Nanobody edits against a Cytophagales response regulator

The target, a response regulator from Cytophagales, possibly one domain of it: MDKKSVLVVDDERDICMILSAMLEKKGFDVSVAYSHETAEKIIDEIKNKSIAFIDINLPDGDGYSLATRLKKKSNDAIVYLISARETPEDSDLKQSMADGFISKPFSKKEIFEAINNEEL

The starting nanobody, numbered sequentially along its chain: QVQLQESGGGLVQPGGSLRLSCAASGRILSTSLLSWFRQAPGKEREFVATAIADSPETFYADSVQGRFTVSRDNAKNTVYLQMNSLKPEDTAVYYCAIFSRSSRGGEISYWGQGTQVTVSS

A model of the two together, with the target as the first chain:
């Protein structure tokens, strides 16, 4: 029995663990990458529609490029950028092709709204 | 600025219970995540439980689901972890952490010093 897949990309392991627990409670199958390089490999193997939460700031690259990569791989993918910093500039968000942005620390409301807006 | 102090750890027999407390010395924002983590000797820190400051919903690691309960007392500015049916595998230093959004933007995390829980026959 296949669950909907979610990709979480963030170099902060503690945050990944918390977000994973939230998403798993909602019935998602969660994959985690702690780096840009690992995330690229996971993205390149994606075959089906997926949801991703991607931290903009990664030690070996930026999340904007990962969002673009995922969208080019799967146009139906739903990508939210995550940042502990101020909201990204509109031009950066638009160029990345991301569907939206969530500030850290994320609340139940923000995560569930992102999921619900894209739920089929 | 928030400072955290854990208490309530100790030595307990398998099947026993402990209640950990985490007292905060500052304002906890309504969007904050109030979390417990643990680290056993020689292992990486792992997630245990989290609550949201202004929500009744709670989340748990699979290994503690149904045995541990995270809660809070707003009047005392304190977060609790009730641990029931303890197992030797629960032996670890338990850390309280709060993840908040700073007034300057960005995320701030606050961590306590940790409290030792030992489950031994």
């Amino acid at each position: 029995m296949d669950k909907k897949s979610v990709l979480v990309v963030d170099d902060e392991r503690d945050i990944c663990m918390i977000l994973s627990a939230m998403l798993e409670k909602k019935g998602f199958d969660v994959s985690v990458a702690y780096s840009h390089e690992t995330a690229e490999k996971i993205i390149d193997e994606i075959k089906n529609k997926s949801i991703a939460f991607i931290d903009i700031n990664l030690p070996d690259g930026d999340g904007y490029s990962l969002a673009t990569r995922l969208k080019k791989k799967s146009n139906d993918a739903i990508v939210y950028l995550i940042s502990a910093r101020e909201t990204p500039e509109d031009s950066d968000l638009k160029q990345s092709m991301a569907d939206g942005f969530i500030s850290k620390p994320f609340s139940k409301k923000e995560i569930f709204e992102a999921i619900n807006n894209e739920e089929l | 600025q928030v400072q955290l102090q854990e208490s309530g750890g100790g030595l307990v027999q398998p099947g026993g219970s402990l209640r950990l407390s985490c007292a905060a010395s500052g304002r906890i924002l309504s969007t904050s995540l109030l979390s417990w983590f643990r680290q056993a000797p020689g292992k990486e820190r792992e997630f245990v439980a989290t609550a949201i400051a202004d929500s009744p919903e709670t989340f748990y690691a699979d290994s503690v689901q149904g045995r541990f309960t995270v809660s809070r007392d707003n009047a005392k500015n304190t977060v609790y972890l009730q641990m029931n049916s303890l197992k030797p595998e629960d032996t670890a230093v338990y850390y309280c952490a709060i993840f908040s959004r700073s007034s300057r933007g960005g995320e701030i995390s606050y961590w306590g010093q940790g409290t030792q829980v030992t489950v031994s026959s």

All structures and binding changes here are computed predictions, not measurements.

1. Is binding predicted to rise after Leu33Phe + Ile52Asn + Phe59Ile? Binder Leu33 packs on target Ile18, Ile52 on target Met22 and Lys108, and Phe59 on target Ala21, Met22 and Lys25. No, it falls sharply, and the starting sequence remains the parent sequence. No reliable pose emerges, perhaps because three hydrophobic contacts along one target helix change at once.

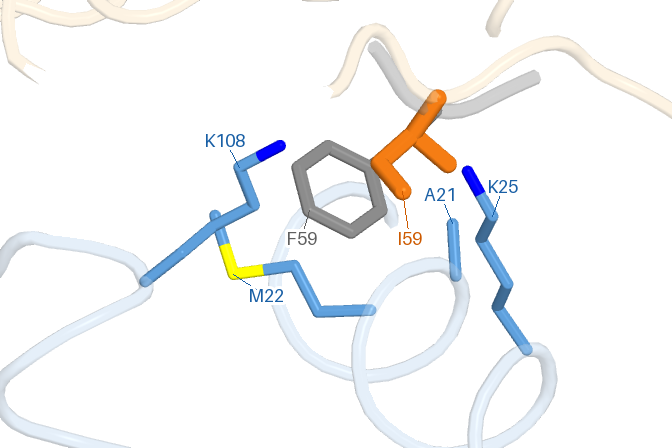
Phe59Ile beside target Ala21, Met22, Lys25 and Lys108, with the old side chain gray, the new one orange and target residues blue. Here and below, any dashes link polar atoms that lie close in one sampled model; some don't hold up in repeat predictions, and the text doesn't count them.

2. Does Ser100Arg + Arg101Leu + Glu107Tyr improve predicted binding, or is it a liability? In CDR3, Ser100 grazes target Pro105, Arg101 hydrogen-bonds to the target Lys104 backbone, and Glu107 packs on target Ile15 and Lys104 near the like-charged Glu12. Neither; it is about neutral and is not kept. Leu101 packs on target Lys104 and Pro105, and Tyr107 on target Glu12, Ile15 and Pro105, possibly offsetting lost hydrogen bonds.

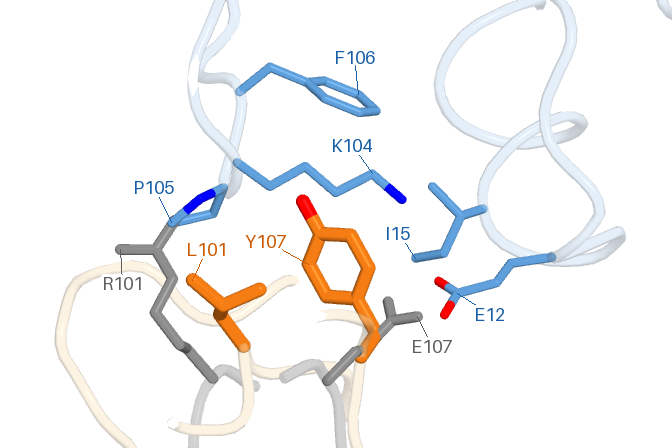
Glu107Tyr and Arg101Leu near target Glu12, Ile15, Lys104 and Pro105.

3. Does Thr31Asn + Ile52Asn + Ser100Thr damage binding to the target? Thr31 and Ser100 brush target Pro105, while Ile52 in CDR2 rests on target Met22 and Lys108. It doesn't; predicted binding improves, and this becomes the parent sequence. Asn52 hydrogen-bonds to the target Phe106 backbone and packs on Ser107, while binder Glu57 and Thr58 gain backbone hydrogen bonds at target Lys109 and Lys108. These polar links may explain the gain, though no edit is tested alone.

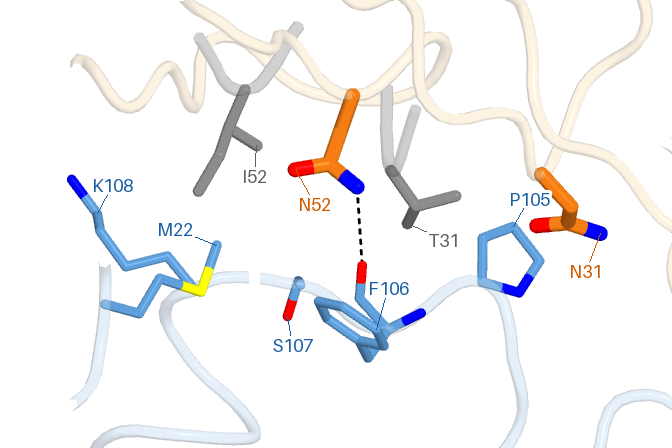
Ile52Asn and Thr31Asn near target Met22 and Pro105 through Lys108.

4. Would Asn31Tyr + Phe59Asn + Phe99Leu likely compromise the binder's hold? Asn31 skims target Pro105, Phe59 lies on target Ala21, Met22, Lys25 and Lys108, and Phe99 covers target Asp14, Ile15 and Ile18. Yes, the predicted hold weakens greatly, so the edits are dropped. The pose is uncertain, plausibly because two aromatic rings leave the target helix.

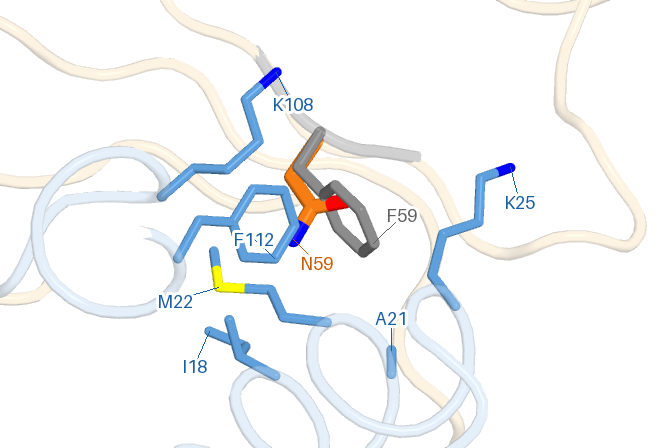
Phe59Asn, overlaid on the earlier pose, near target Ala21, Met22, Lys25 and Lys108.

5. Is binding expected to rise after Phe99Asp + Arg101Tyr + Gly106Pro? Phe99 covers target Asp14, Ile15 and Ile18, Arg101 packs on target Pro105, and Gly106 grazes target Ala84 and Arg85. No, it falls steeply, and the parent sequence stays. No dependable pose remains. Aspartate probably suits a hydrophobic patch beside target Asp14 poorly, and proline may constrain CDR3.

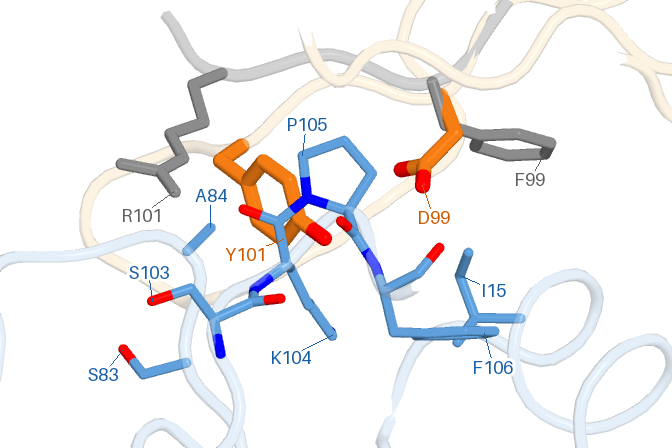
Arg101Tyr and Phe99Asp, overlaid on the earlier pose, near target Ile15, Ala84, Lys104 and Pro105.

6. Does Asn31Ile + Asn52Gln + Glu107Tyr help predicted binding, or hurt it? Asn31 brushes target Pro105, Asn52 bonds to the target Phe106 backbone, and Glu107 packs on target Ile15 and forms a salt bridge with Lys104. It is a major liability and is discarded. Tyr107 reaches the target Phe106 backbone, but Ile31 and Gln52 make no lasting contact. The pose shifts and the CDR2 bonds gained in step 3 vanish, which may account for the loss.

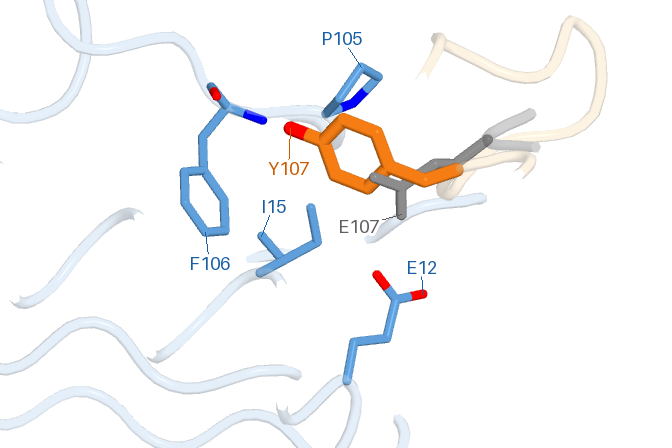
Glu107Tyr near target Glu12, Ile15, Pro105 and Phe106.

7. Does Ser32Asp + Leu33Tyr + Asn52Asp damage binding? Ser32 grazes target Pro105, Leu33 packs on target Pro105 and Phe106, and Asn52 bonds to the target Phe106 backbone. It does; predicted binding suffers, and the parent sequence stands. Tyr33 bonds to the backbone of target Phe106 and Lys108, and Asp52 forms a salt bridge with target Lys108. These apparently fail to repay the lost backbone bonds of binder Glu57 and Thr58 and the broken salt bridge between binder Asp62 and target Lys25.

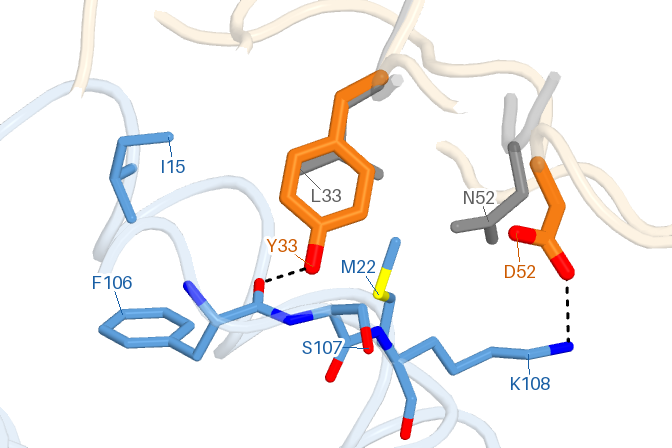
Leu33Tyr and Asn52Asp near target Met22, Phe106, Ser107 and Lys108.

8. Would Leu29Ser + Arg104Ser + Glu107Leu likely loosen the hold? Binder Leu29 and Arg104 have no stable target contact, while Glu107 pairs with target Lys104 but sits near target Glu12. Unlikely; the predicted hold tightens, giving a new parent sequence. Leu107 nestles among target Glu12, Ile15, Ala84, Lys104 and Pro105, whereas Ser104 only brushes target Arg85 and Ser29 stays clear. Snug packing without charge repulsion is a likely reason, though the edits are not separated.

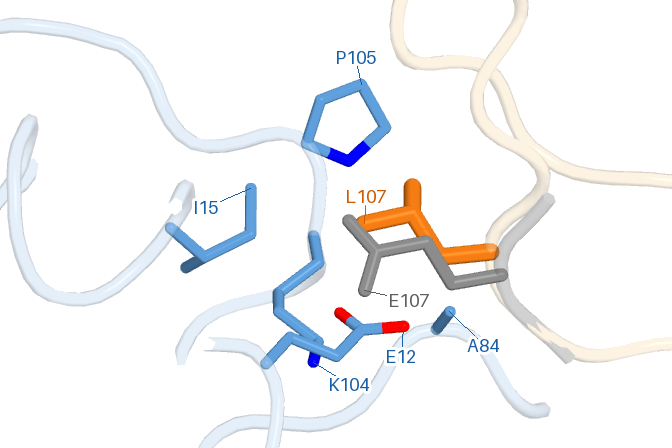
Glu107Leu among target Glu12, Ile15, Ala84, Lys104 and Pro105.

9. Is binding predicted to rise after Thr58Val + Gly105Leu + Leu107Arg? Thr58 makes a backbone hydrogen bond with target Lys108, Gly105 skims target Arg85, and Leu107 fills the site between target Ile15, Ala84 and Pro105. No, it falls a long way, and nothing is kept. Val58 loses the bond. Arg107 forms salt bridges with target Asp10, Asp11 and Asp55, but approaches the like-charged Lys104 and gives up most of leucine's packing, probably a poor exchange.

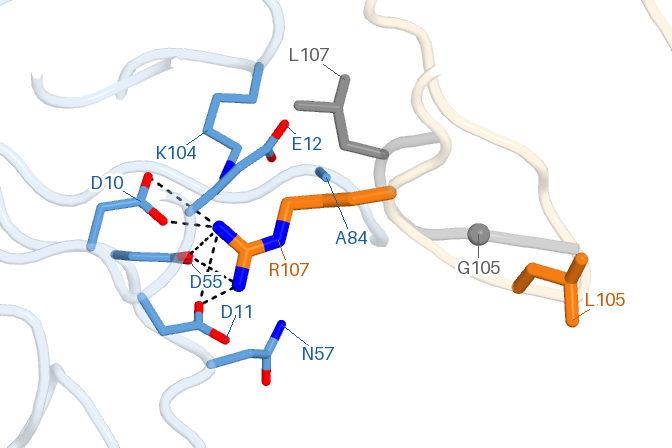
Leu107Arg and Gly105Leu near target Asp10, Asp11, Asp55, Ala84 and Lys104.

10. Does Asn52Trp + Arg101Leu improve predicted binding, or is it a liability? Asn52 now simply packs on target Ser107, and Arg101 lightly touches target Ala84, Arg85 and Ser103 through Pro105. It is a large liability and is dropped. Trp52 spreads over target Met22 and Phe106 through Lys108, and Leu101 packs on target Lys104 and Pro105. Yet the bonds to target Lys108 and Lys109 from binder Thr58 and Glu57 disappear, suggesting that the bulky ring displaces CDR2.

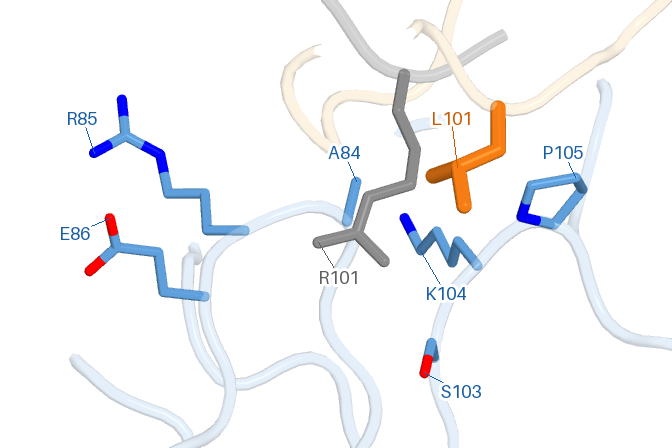
Arg101Leu near target Ala84, Arg85, Lys104 and Pro105.

11. Does Phe59Ile + Phe99Lys + Leu107Gly damage binding? Phe59 sits against target Met22 and its neighbors, Phe99 against target Ile15 and Ile18, and Leu107 against target Ile15 and Pro105. It does; predicted binding suffers badly, leaving the parent sequence unchanged. No credible pose forms, probably because three hydrophobic anchors are altered together.

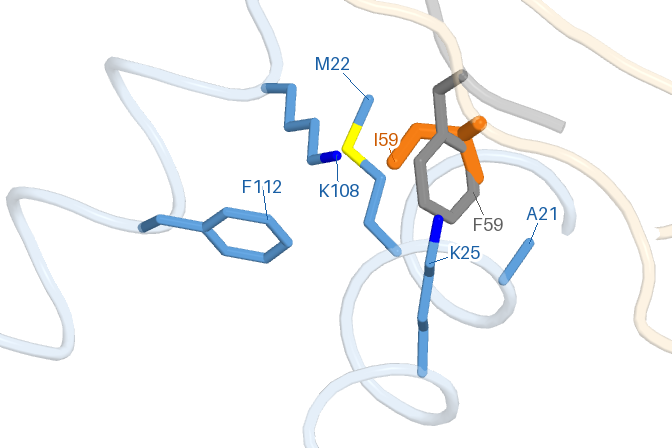
Phe59Ile near target Ala21, Met22, Lys25 and Lys108.

12. Would Phe59Arg + Arg101Ile + Gly105Ala likely compromise the hold? Phe59 packs between target Met22, Lys25 and Lys108, while Arg101 and Gly105 both graze target Arg85. Yes, severely in the prediction, so the variant is set aside. Its placement is unresolved, but a positive charge between two target lysines is a reasonable suspect.

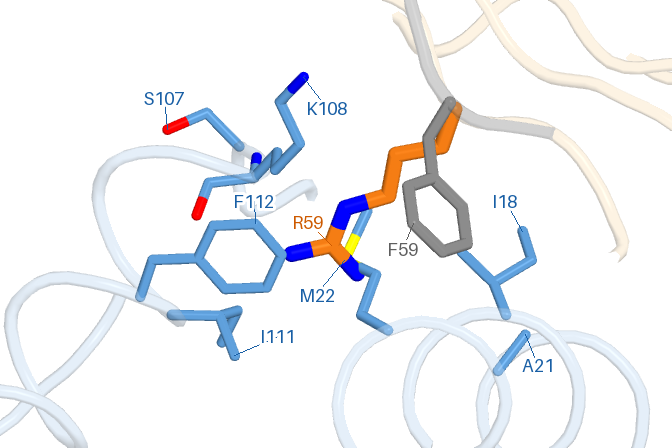
Phe59Arg, overlaid on the earlier pose, near target Ala21, Met22 and Lys108.

13. Is binding expected to rise after Thr58Arg + Phe59Glu + Phe99Leu? Thr58 bonds to target Lys108, Phe59 covers target Ala21 and Met22, and Phe99 covers target Ile15 and Ile18. No, it drops heavily, with no trustworthy pose, and the parent sequence stays. Glutamate could complement the nearby target lysines, but losing both rings probably matters more.

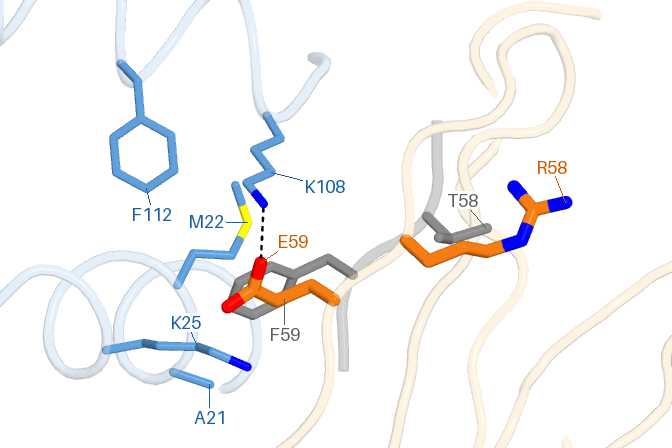
Phe59Glu and Thr58Arg near target Ala21, Met22, Lys25 and Lys108.

14. Does Asn52Ile + Phe59Met + Arg101Lys help predicted binding, or hurt it? Asn52 rests on target Ser107, Phe59 on target Ala21, Met22, Lys25 and Lys108, and Arg101 lightly on the target loops around Ala84 and Lys104. It is a liability and is not kept. Ile52 and Met59 retain the same partners, and Lys101 hydrogen-bonds to target Ser103. The contacts do not explain the decline.

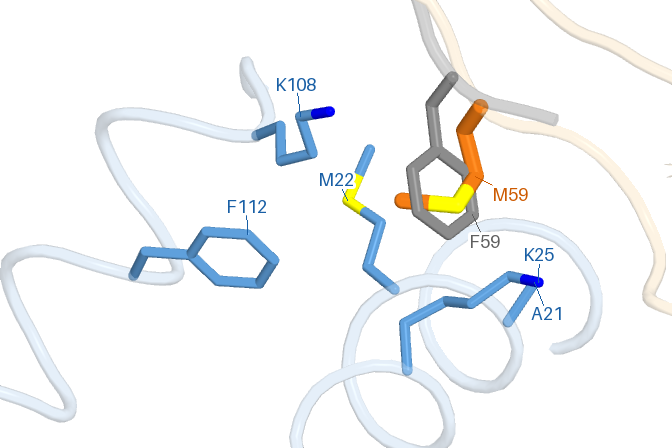
Phe59Met near target Ala21, Met22, Lys25 and Lys108.

15. Does Asn52Arg + Thr100Ser damage binding? Asn52 packs on target Ser107, and Thr100 has no persistent contact. It doesn't; predicted binding improves, and both edits enter the parent sequence. Arg52 keeps that packing and hydrogen-bonds to the backbone of target Pro105 and Phe106, while binder Asn31 settles onto target Pro105. Ser100 stays out of contact, so arginine's reach toward the backbone carbonyls is the likelier cause.

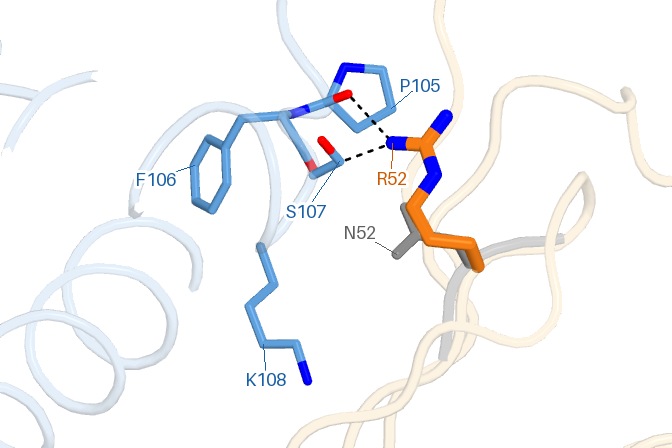
Asn52Arg near target Pro105, Phe106, Ser107 and Lys108.

16. Would Arg52Gly + Leu107Pro + Ile108Thr likely weaken the hold? Arg52 bonds to the backbone of target Pro105 and Phe106, Leu107 packs between target Ile15, Ala84 and Pro105, and Ile108 has no steady partner. Yes, the predicted hold weakens greatly, and the edits are discarded. Gly52 and Pro107 both lose touch with the target. A new hydrogen bond from Thr108 to target Glu12 apparently cannot compensate.

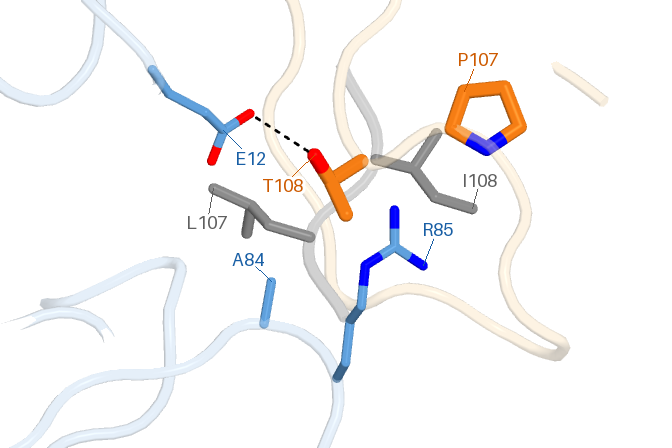
Leu107Pro and Ile108Thr near target Glu12, Ala84 and Arg85.

The best design comes from step 15 and carries Leu29Ser + Thr31Asn + Ile52Arg + Arg104Ser + Glu107Leu. It is predicted to bind far better than the start, with a confidently modelled interface: QVQLQESGGGLVQPGGSLRLSCAASGRISSNSLLSWFRQAPGKEREFVATARADSPETFYADSVQGRFTVSRDNAKNTVYLQMNSLKPEDTAVYYCAIFSRSSSGGLISYWGQGTQVTVSS

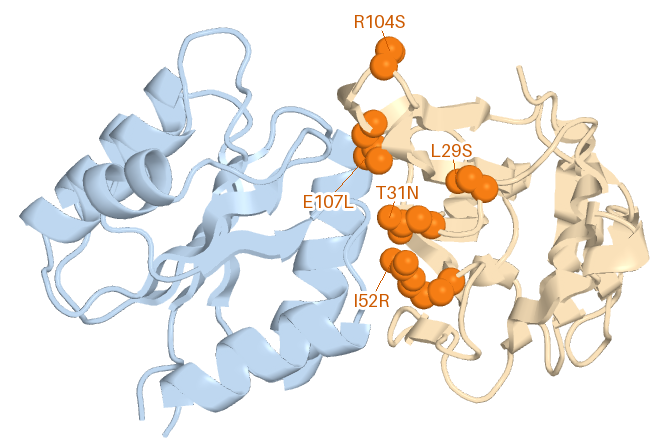
The final complex, with the target pale blue, the binder pale orange and the side chains that differ from the start as orange spheres.

What does this target want from a binder? The predictions favor aromatic cover for its helix from Asp14 to Lys25, supplied by binder Phe59 and Phe99 alongside framework Phe37, Phe47 and Trp111. Every variant replacing Phe59 or Phe99 fares worse, though always in company with other edits. At the edges, binder Arg45 and Asp62 form salt bridges with target Asp14 and Lys25.

Along the target backbone from Pro105 to Lys109, the predictions favor hydrogen bonds from binder Arg52, Glu57 and Thr58. In CDR3, they favor leucine at 107, packed between target Ile15, Ala84 and Pro105, with Arg101 bonding to the backbone of target Ala84 and Arg85. They argue against charge at binder positions 59 and 99, arginine, glycine or proline at 107, and bulky rings at 33 or 52, whose extra contacts come with the loss of the CDR2 bonds to target Lys108 and Lys109.